Scientist: The target is the FAS1 domain of the cell surface glycolipoprotein MPB83 from Mycobacterium bovis.

Target sequence: QDPVATAASNNPMLSTLTSALSGKLNPDVNLVDTLNGGEYTVFAPTNAAFDKLPAATIDQLKTDAKLLSSILTYHVIAGQASPSRIDGTHQTLQGADLTVIGARDDLMVNNAGLVCGGVHTANATVYMIDTVL

Starting minibinder: SSPLARMIALRREIARRVTELLRAAQSMNAREFEREHARTAGEIVRFLLSQGLSGEQFAELMRFAGRMLVAVGRYEMRRFARRARRALRLHQ

Predicted structure:
Amino acid sequence: QDPVATAASNNPMLSTLTSALSGKLNPDVNLVDTLNGGEYTVFAPTNAAFDKLPAATIDQLKTDAKLLSSILTYHVIAGQASPSRIDGTHQTLQGADLTVIGARDDLMVNNAGLVCGGVHTANATVYMIDTVL
Amino acid sequence: SSPLARMIALRREIARRVTELLRAAQSMNAREFEREHARTAGEIVRFLLSQGLSGEQFAELMRFAGRMLVAVGRYEMRRFARRARRALRLHQ
Repeated sequence: QDPVATAASNNPMLSTLTSALSGKLNPDVNLVDTLNGGEYTVFAPTNAAFDKLPAATIDQLKTDAKLLSSILTYHVIAGQASPSRIDGTHQTLQGADLTVIGARDDLMVNNAGLVCGGVHTANATVYMIDTVL
Repeated sequence: SSPLARMIALRREIARRVTELLRAAQSMNAREFEREHARTAGEIVRFLLSQGLSGEQFAELMRFAGRMLVAVGRYEMRRFARRARRALRLHQ
């Protein structure tokens, strides 16, 4: 069973996220060691979720390391939470809160719908979502 | 400072306000929740109107807020309906 960043890199639906986490999108932003080194719940936007962003937005993230880090760490909460425990309000690694409401097949994270949830990695539970938070 | 950073900050402020509503709902009845849900929505609209946004930016943030408020409203109203059904069974 792989650590979360490795598991994401092996998922073809998460290739944009993997590039953003690993320094390929922005060389000043690499969160691989951080995400593999603790216990987390990760809300992982799919490539389709990233495709909703304007191209100018993606271009900005290539050079704005603080903004990219803020976006990425907002997708991460401490501790692993199963689908039965993830609902409610959570403080993200970025610091601001997010809201998870619903259950199982109708879970929403802020305005994002769930694509696939409760995927276990060695150190994290991953919920794939349809919108970048 | 950048337009993108500003939009992210505004989405996070909207989310903060909706999170407060969700927390407060735990101690409310359905009528109180309906009032506070409407109050939160109105406060978000006034907040966004004060931000000097373009029409496109305003519409985007209103869609974001609307999705969150609808989701919270449906979630809490389902909870209140379940509580009401349990209460009726206990009186029978």

Every structure and binding outcome here is computed, and none is measured.

What does T19L do in the binder's first helix?

Colleague: It is predicted to destabilize the complex greatly. Binder Thr19 rests against target Thr89 and hydrogen-bonds to target Thr99. Leucine touches both but cannot form that bond, and binder Arg23 loses its salt bridge to target Asp97. The larger side chain may crowd this spot. The starting design remains the parent sequence.

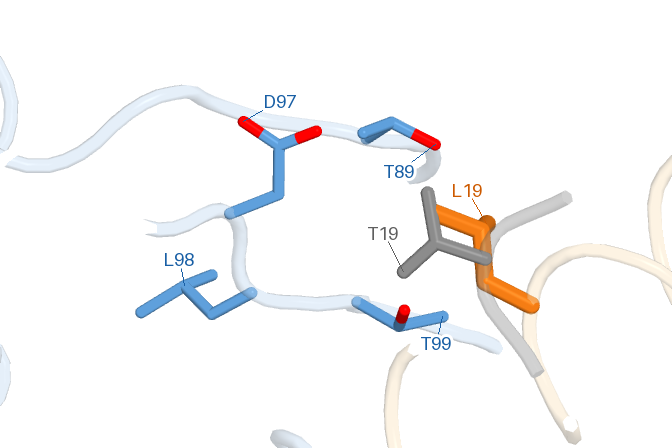
T19L beside target Thr89 and Thr99, with the old side chain gray, the new one orange and target residues blue. Only one of the repeated predictions is pictured each time, with dashes for its possible hydrogen bonds; some don't hold up in repeat predictions, and the text doesn't count them.

Scientist: What about R12H, on the same helix?

Colleague: That design is expected to be a weaker binder and is set aside. Binder Arg12 hydrogen-bonds to the side chain and backbone of target Ser70 and lies against target Tyr74 and Gln94. The shorter histidine keeps Tyr74 and picks up target Ala96, but loses Ser70 and Gln94. Hydrogen bonds from binder Arg23 to target Thr89 and binder Tyr75 to target Asp87 also disappear, so the cost may not be purely local.

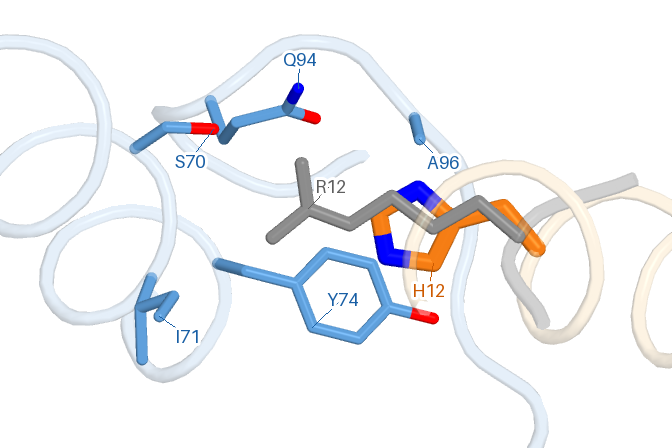
R12H with target Ser70, Tyr74, Gln94 and Ala96.

Scientist: How does A15V in the first helix fare together with F64V in the third?

Colleague: The pair is predicted to be beneficial, and both enter the parent sequence. Binder Ala15 only grazes the target, whereas valine sits against target Asn110. At binder position 64, valine keeps phenylalanine's contact with target Asn111 but gives up Asn110. Val15 may fill spare room, though neither substitution can be credited alone.

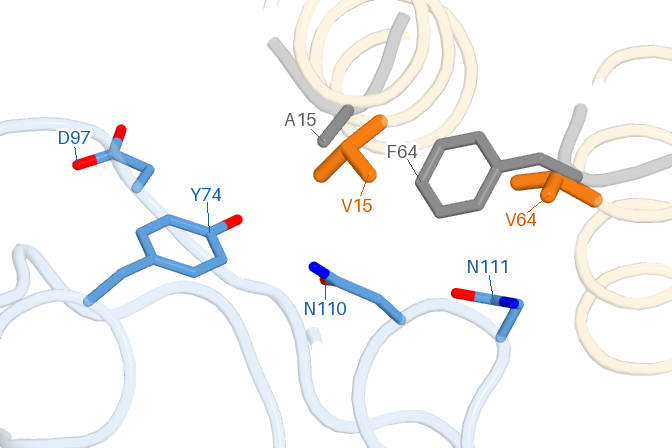
A15V and F64V with target Tyr74, Asp97, Asn110 and Asn111.

Scientist: And L22Q, farther along the first helix?

Colleague: It is computed to be favorable and is carried forward. In the parent sequence, Leu22 hardly reaches target Thr99. Glutamine lies against it and hydrogen-bonds to it, while binder Thr19 trades its own bond to Thr99 for simple packing. An amide plausibly suits that hydroxyl better than a hydrocarbon does.

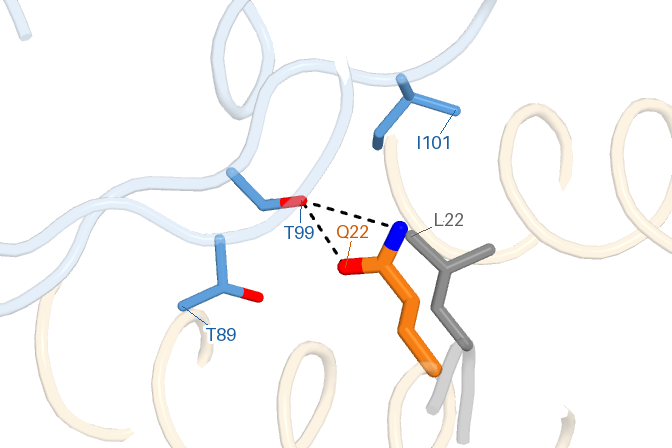
L22Q with target Thr89, Thr99 and Ile101.

Scientist: What happens with T19G?

Colleague: This is predicted to stabilize the complex slightly, so Gly19 joins the parent sequence. Glycine gives up most of threonine's contact with target Thr89 and Thr99, and binder Gln22 moves its hydrogen bond from Thr99 to the backbone of target Val100. Taken with the leucine result, this suggests that little bulk is wanted here.

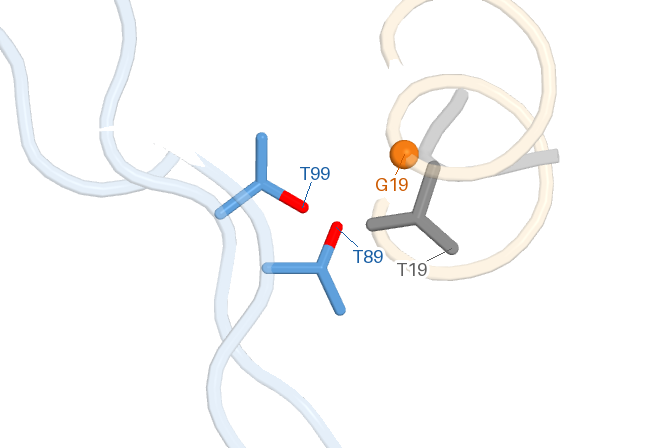
T19G with target Thr89 and Thr99.

Scientist: How does R11Y, also in the first helix, compare?

Colleague: It is predicted to be neutral, and Arg11 stays. The binder's arginine just brushes target Leu133. Tyrosine nestles against target Tyr74, Asn110, Asn111 and Leu133 and hydrogen-bonds to both asparagines. The contacts do not explain why this brings no gain.

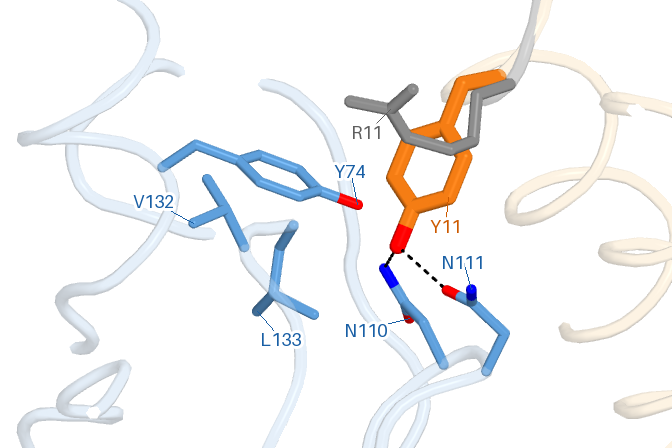
R11Y with target Tyr74, Asn110, Asn111 and Leu133.

Scientist: What does M68K do in the third helix?

Colleague: It is computed to be highly unfavorable and is dropped. Binder Met68 spans target Ile101, Asn110 and Asn111. With lysine, the binder cannot be placed reliably on the target, so there are no new contacts to interpret. One likely cost is burying a charge where a flexible nonpolar side chain fits.

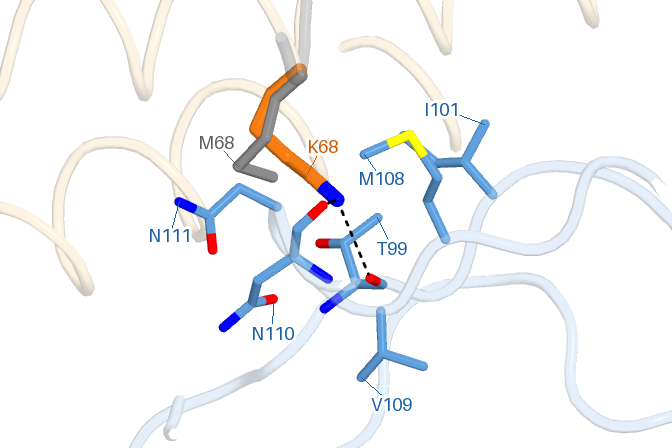
M68K with target Ile101, Met108, Asn110 and Asn111.

Scientist: And V72L with Y75H, along that helix?

Colleague: Predicted binding is about the same, so the parent sequence stands. Leucine meets target Ile101 as binder Val72 does, and histidine takes over from binder Tyr75 against target Gly102. Each substitution apparently preserves enough of the original character, aliphatic in one case and a flat ring in the other.

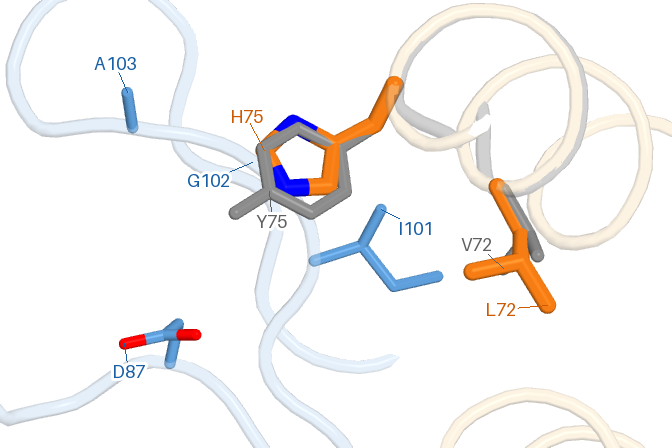
V72L and Y75H with target Asp87, Ile101 and Gly102.

Scientist: Suppose Y75H comes with A71G instead?

Colleague: That combination is also predicted to be neutral, and neither is kept. Histidine again lies on target Gly102. Removing the methyl group of binder Ala71 nearly abolishes its contact with target Ile101 and Met108, a loss that seems tolerable in this pairing.

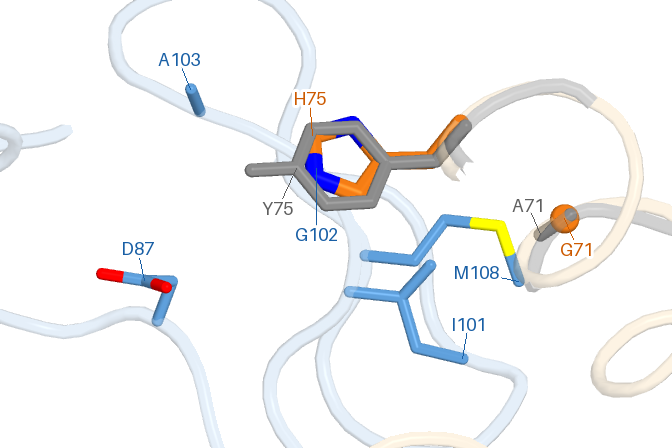
A71G and Y75H with target Ile101, Gly102 and Met108.

Scientist: What about L4N, near the start of the first helix?

Colleague: A weaker binder is expected, so Leu4 stays. The binder's leucine fits against Thr57, Gln60 and Leu67 in a helical part of the target. Asparagine hydrogen-bonds to Thr57 and Gln60 but loses that packing, and binder Ser2 loses its bond to Gln60. The new polar contacts apparently cannot replace the nonpolar fit.

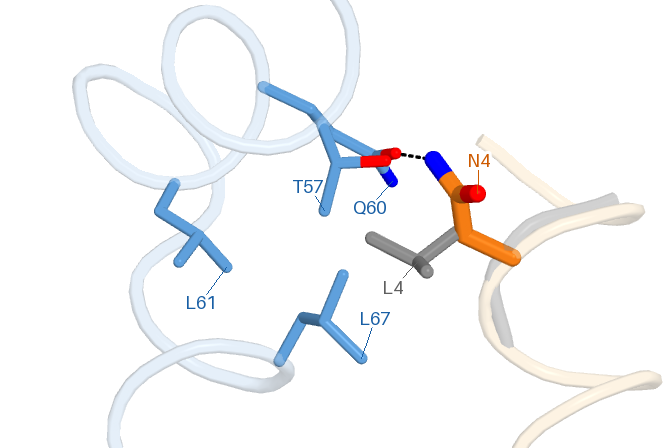
L4N with target Thr57, Gln60, Leu61 and Leu67.

Scientist: How does V64L fare in the third helix?

Colleague: It is computed to make little difference, and Val64 is retained. Either side chain touches target Asn111, although with leucine binder Arg67 loses its hydrogen bond to that residue's backbone. The position seems to accept both aliphatic sizes.

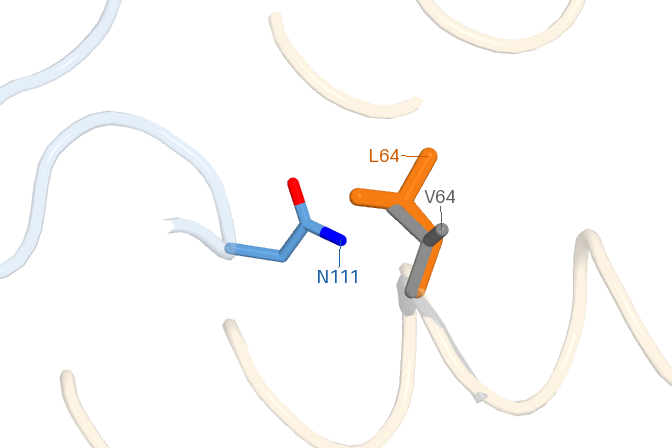
V64L with target Asn111.

Scientist: Back in the first helix, what does R12I do?

Colleague: It is predicted to be neutral, leaving the parent sequence unchanged. Isoleucine loses arginine's hydrogen bonds to target Ser70 and its contact with target Gln94, and sits against target Tyr74 and Ala96. Histidine has the same partners yet fares worse, so the Ser70 bonds do not look essential. An aliphatic side chain may suit this patch better than histidine, though the two designs have different parent sequences.

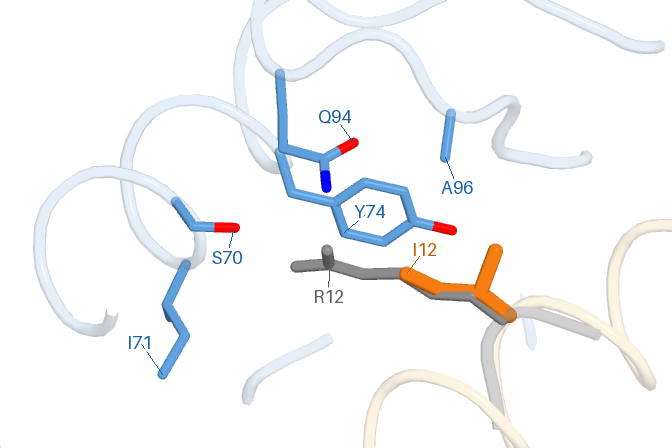
R12I with target Ser70, Tyr74, Gln94 and Ala96.

Scientist: And L4H?

Colleague: That substitution is predicted to be deleterious and is not kept. Histidine touches and hydrogen-bonds to target Thr57 but lacks leucine's contacts with target Gln60 and Leu67. As with asparagine, binder Arg12 also loses its hold on target Gln94 and the Ser70 backbone. Both results suggest a preference for a nonpolar side chain at binder position 4.

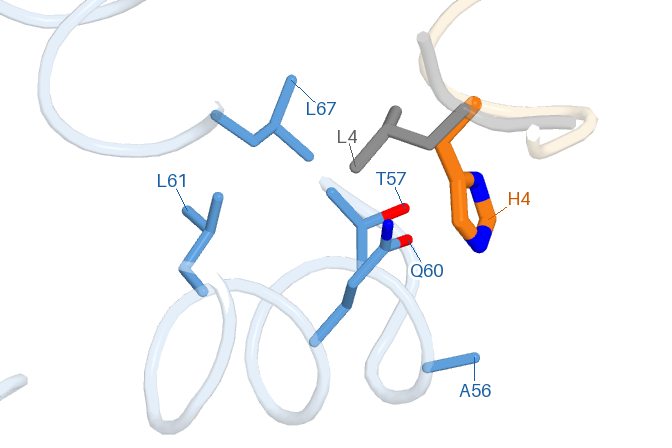
L4H with target Thr57, Gln60 and Leu67.

Scientist: What comes of combining R11E and Q22V in that helix?

Colleague: The design is expected to bind about as well as the parent sequence, which stays. Binder position 11 remains at the fringe, skimming target Asn111 instead of Leu133. Valine loses glutamine's bond to the target Val100 backbone and its contact with target Ile101, while binder Arg23 gains a hydrogen bond to target Thr89. That may compensate, but the substitutions' effects cannot be separated.

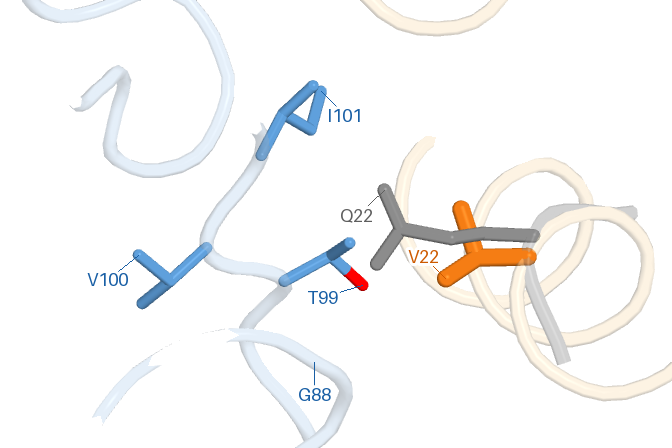
Q22V with target Thr99, Val100 and Ile101.

Scientist: How about S2R in the binder's opening loop, with A71V in the third helix?

Colleague: Together they are predicted to destabilize the complex severely, and neither is adopted. Arginine exchanges serine's hydrogen bond to target Gln60 for a salt bridge with target Asp64, and binder Leu4 also loses Gln60. Valine touches target Ile101 and Met108, as alanine does. Crowding there or a shifted loop could be responsible, but the contacts do not settle it.

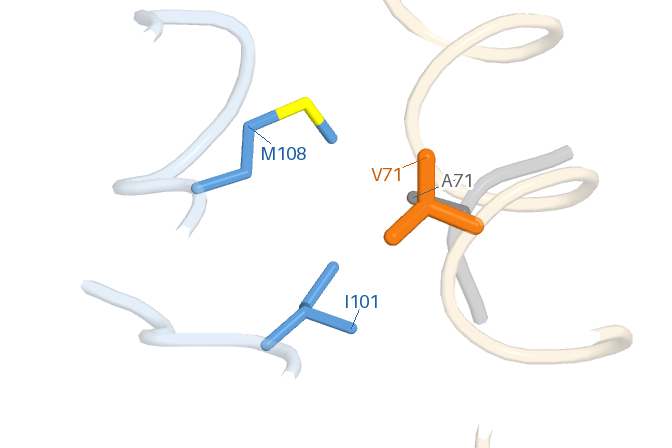
A71V with target Ile101 and Met108.

Scientist: Which design ranks best overall?

Colleague: The one carrying A15V, T19G, L22Q and F64V. It is expected to be a much stronger binder than the start, and its interface is modelled with confidence.

Its sequence is: SSPLARMIALRREIVRRVGELQRAAQSMNAREFEREHARTAGEIVRFLLSQGLSGEQFAELMRVAGRMLVAVGRYEMRRFARRARRALRLHQ

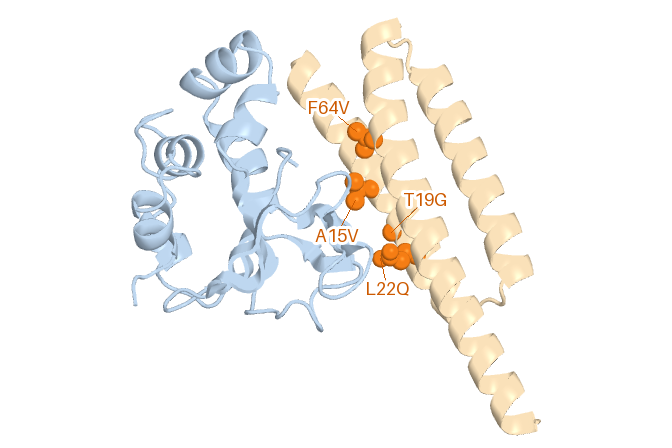
The whole final complex, with the target pale blue, the binder pale orange and the side chains that differ from the start as orange spheres.

Scientist: So what does this target want from a binder?

Colleague: Along the binder's first helix, the predictions favor nonpolar Leu4 against target Thr57, Gln60 and Leu67, and arginine or isoleucine at position 12 against target Tyr74. They also favor little bulk at position 19, and glutamine over leucine at 22, within hydrogen-bonding reach of the target strand carrying Thr99 and Val100. Binder Val15 and Val64 are favored as a pair, beside target Asn110 and Asn111.

On the third helix, nonpolar Met68, Ala71 and Val72 gather around target Ile101, with a ring at position 75 against target Gly102. Binder Ile8 meets target Ile71, and binder Arg78 pairs with target Asp106, though neither is varied.

The predictions argue against asparagine or histidine at binder position 4, histidine at 12, leucine at 19, lysine at 68, and S2R combined with A71V. Extra contacts alone, as with binder Tyr11, need not improve predicted binding.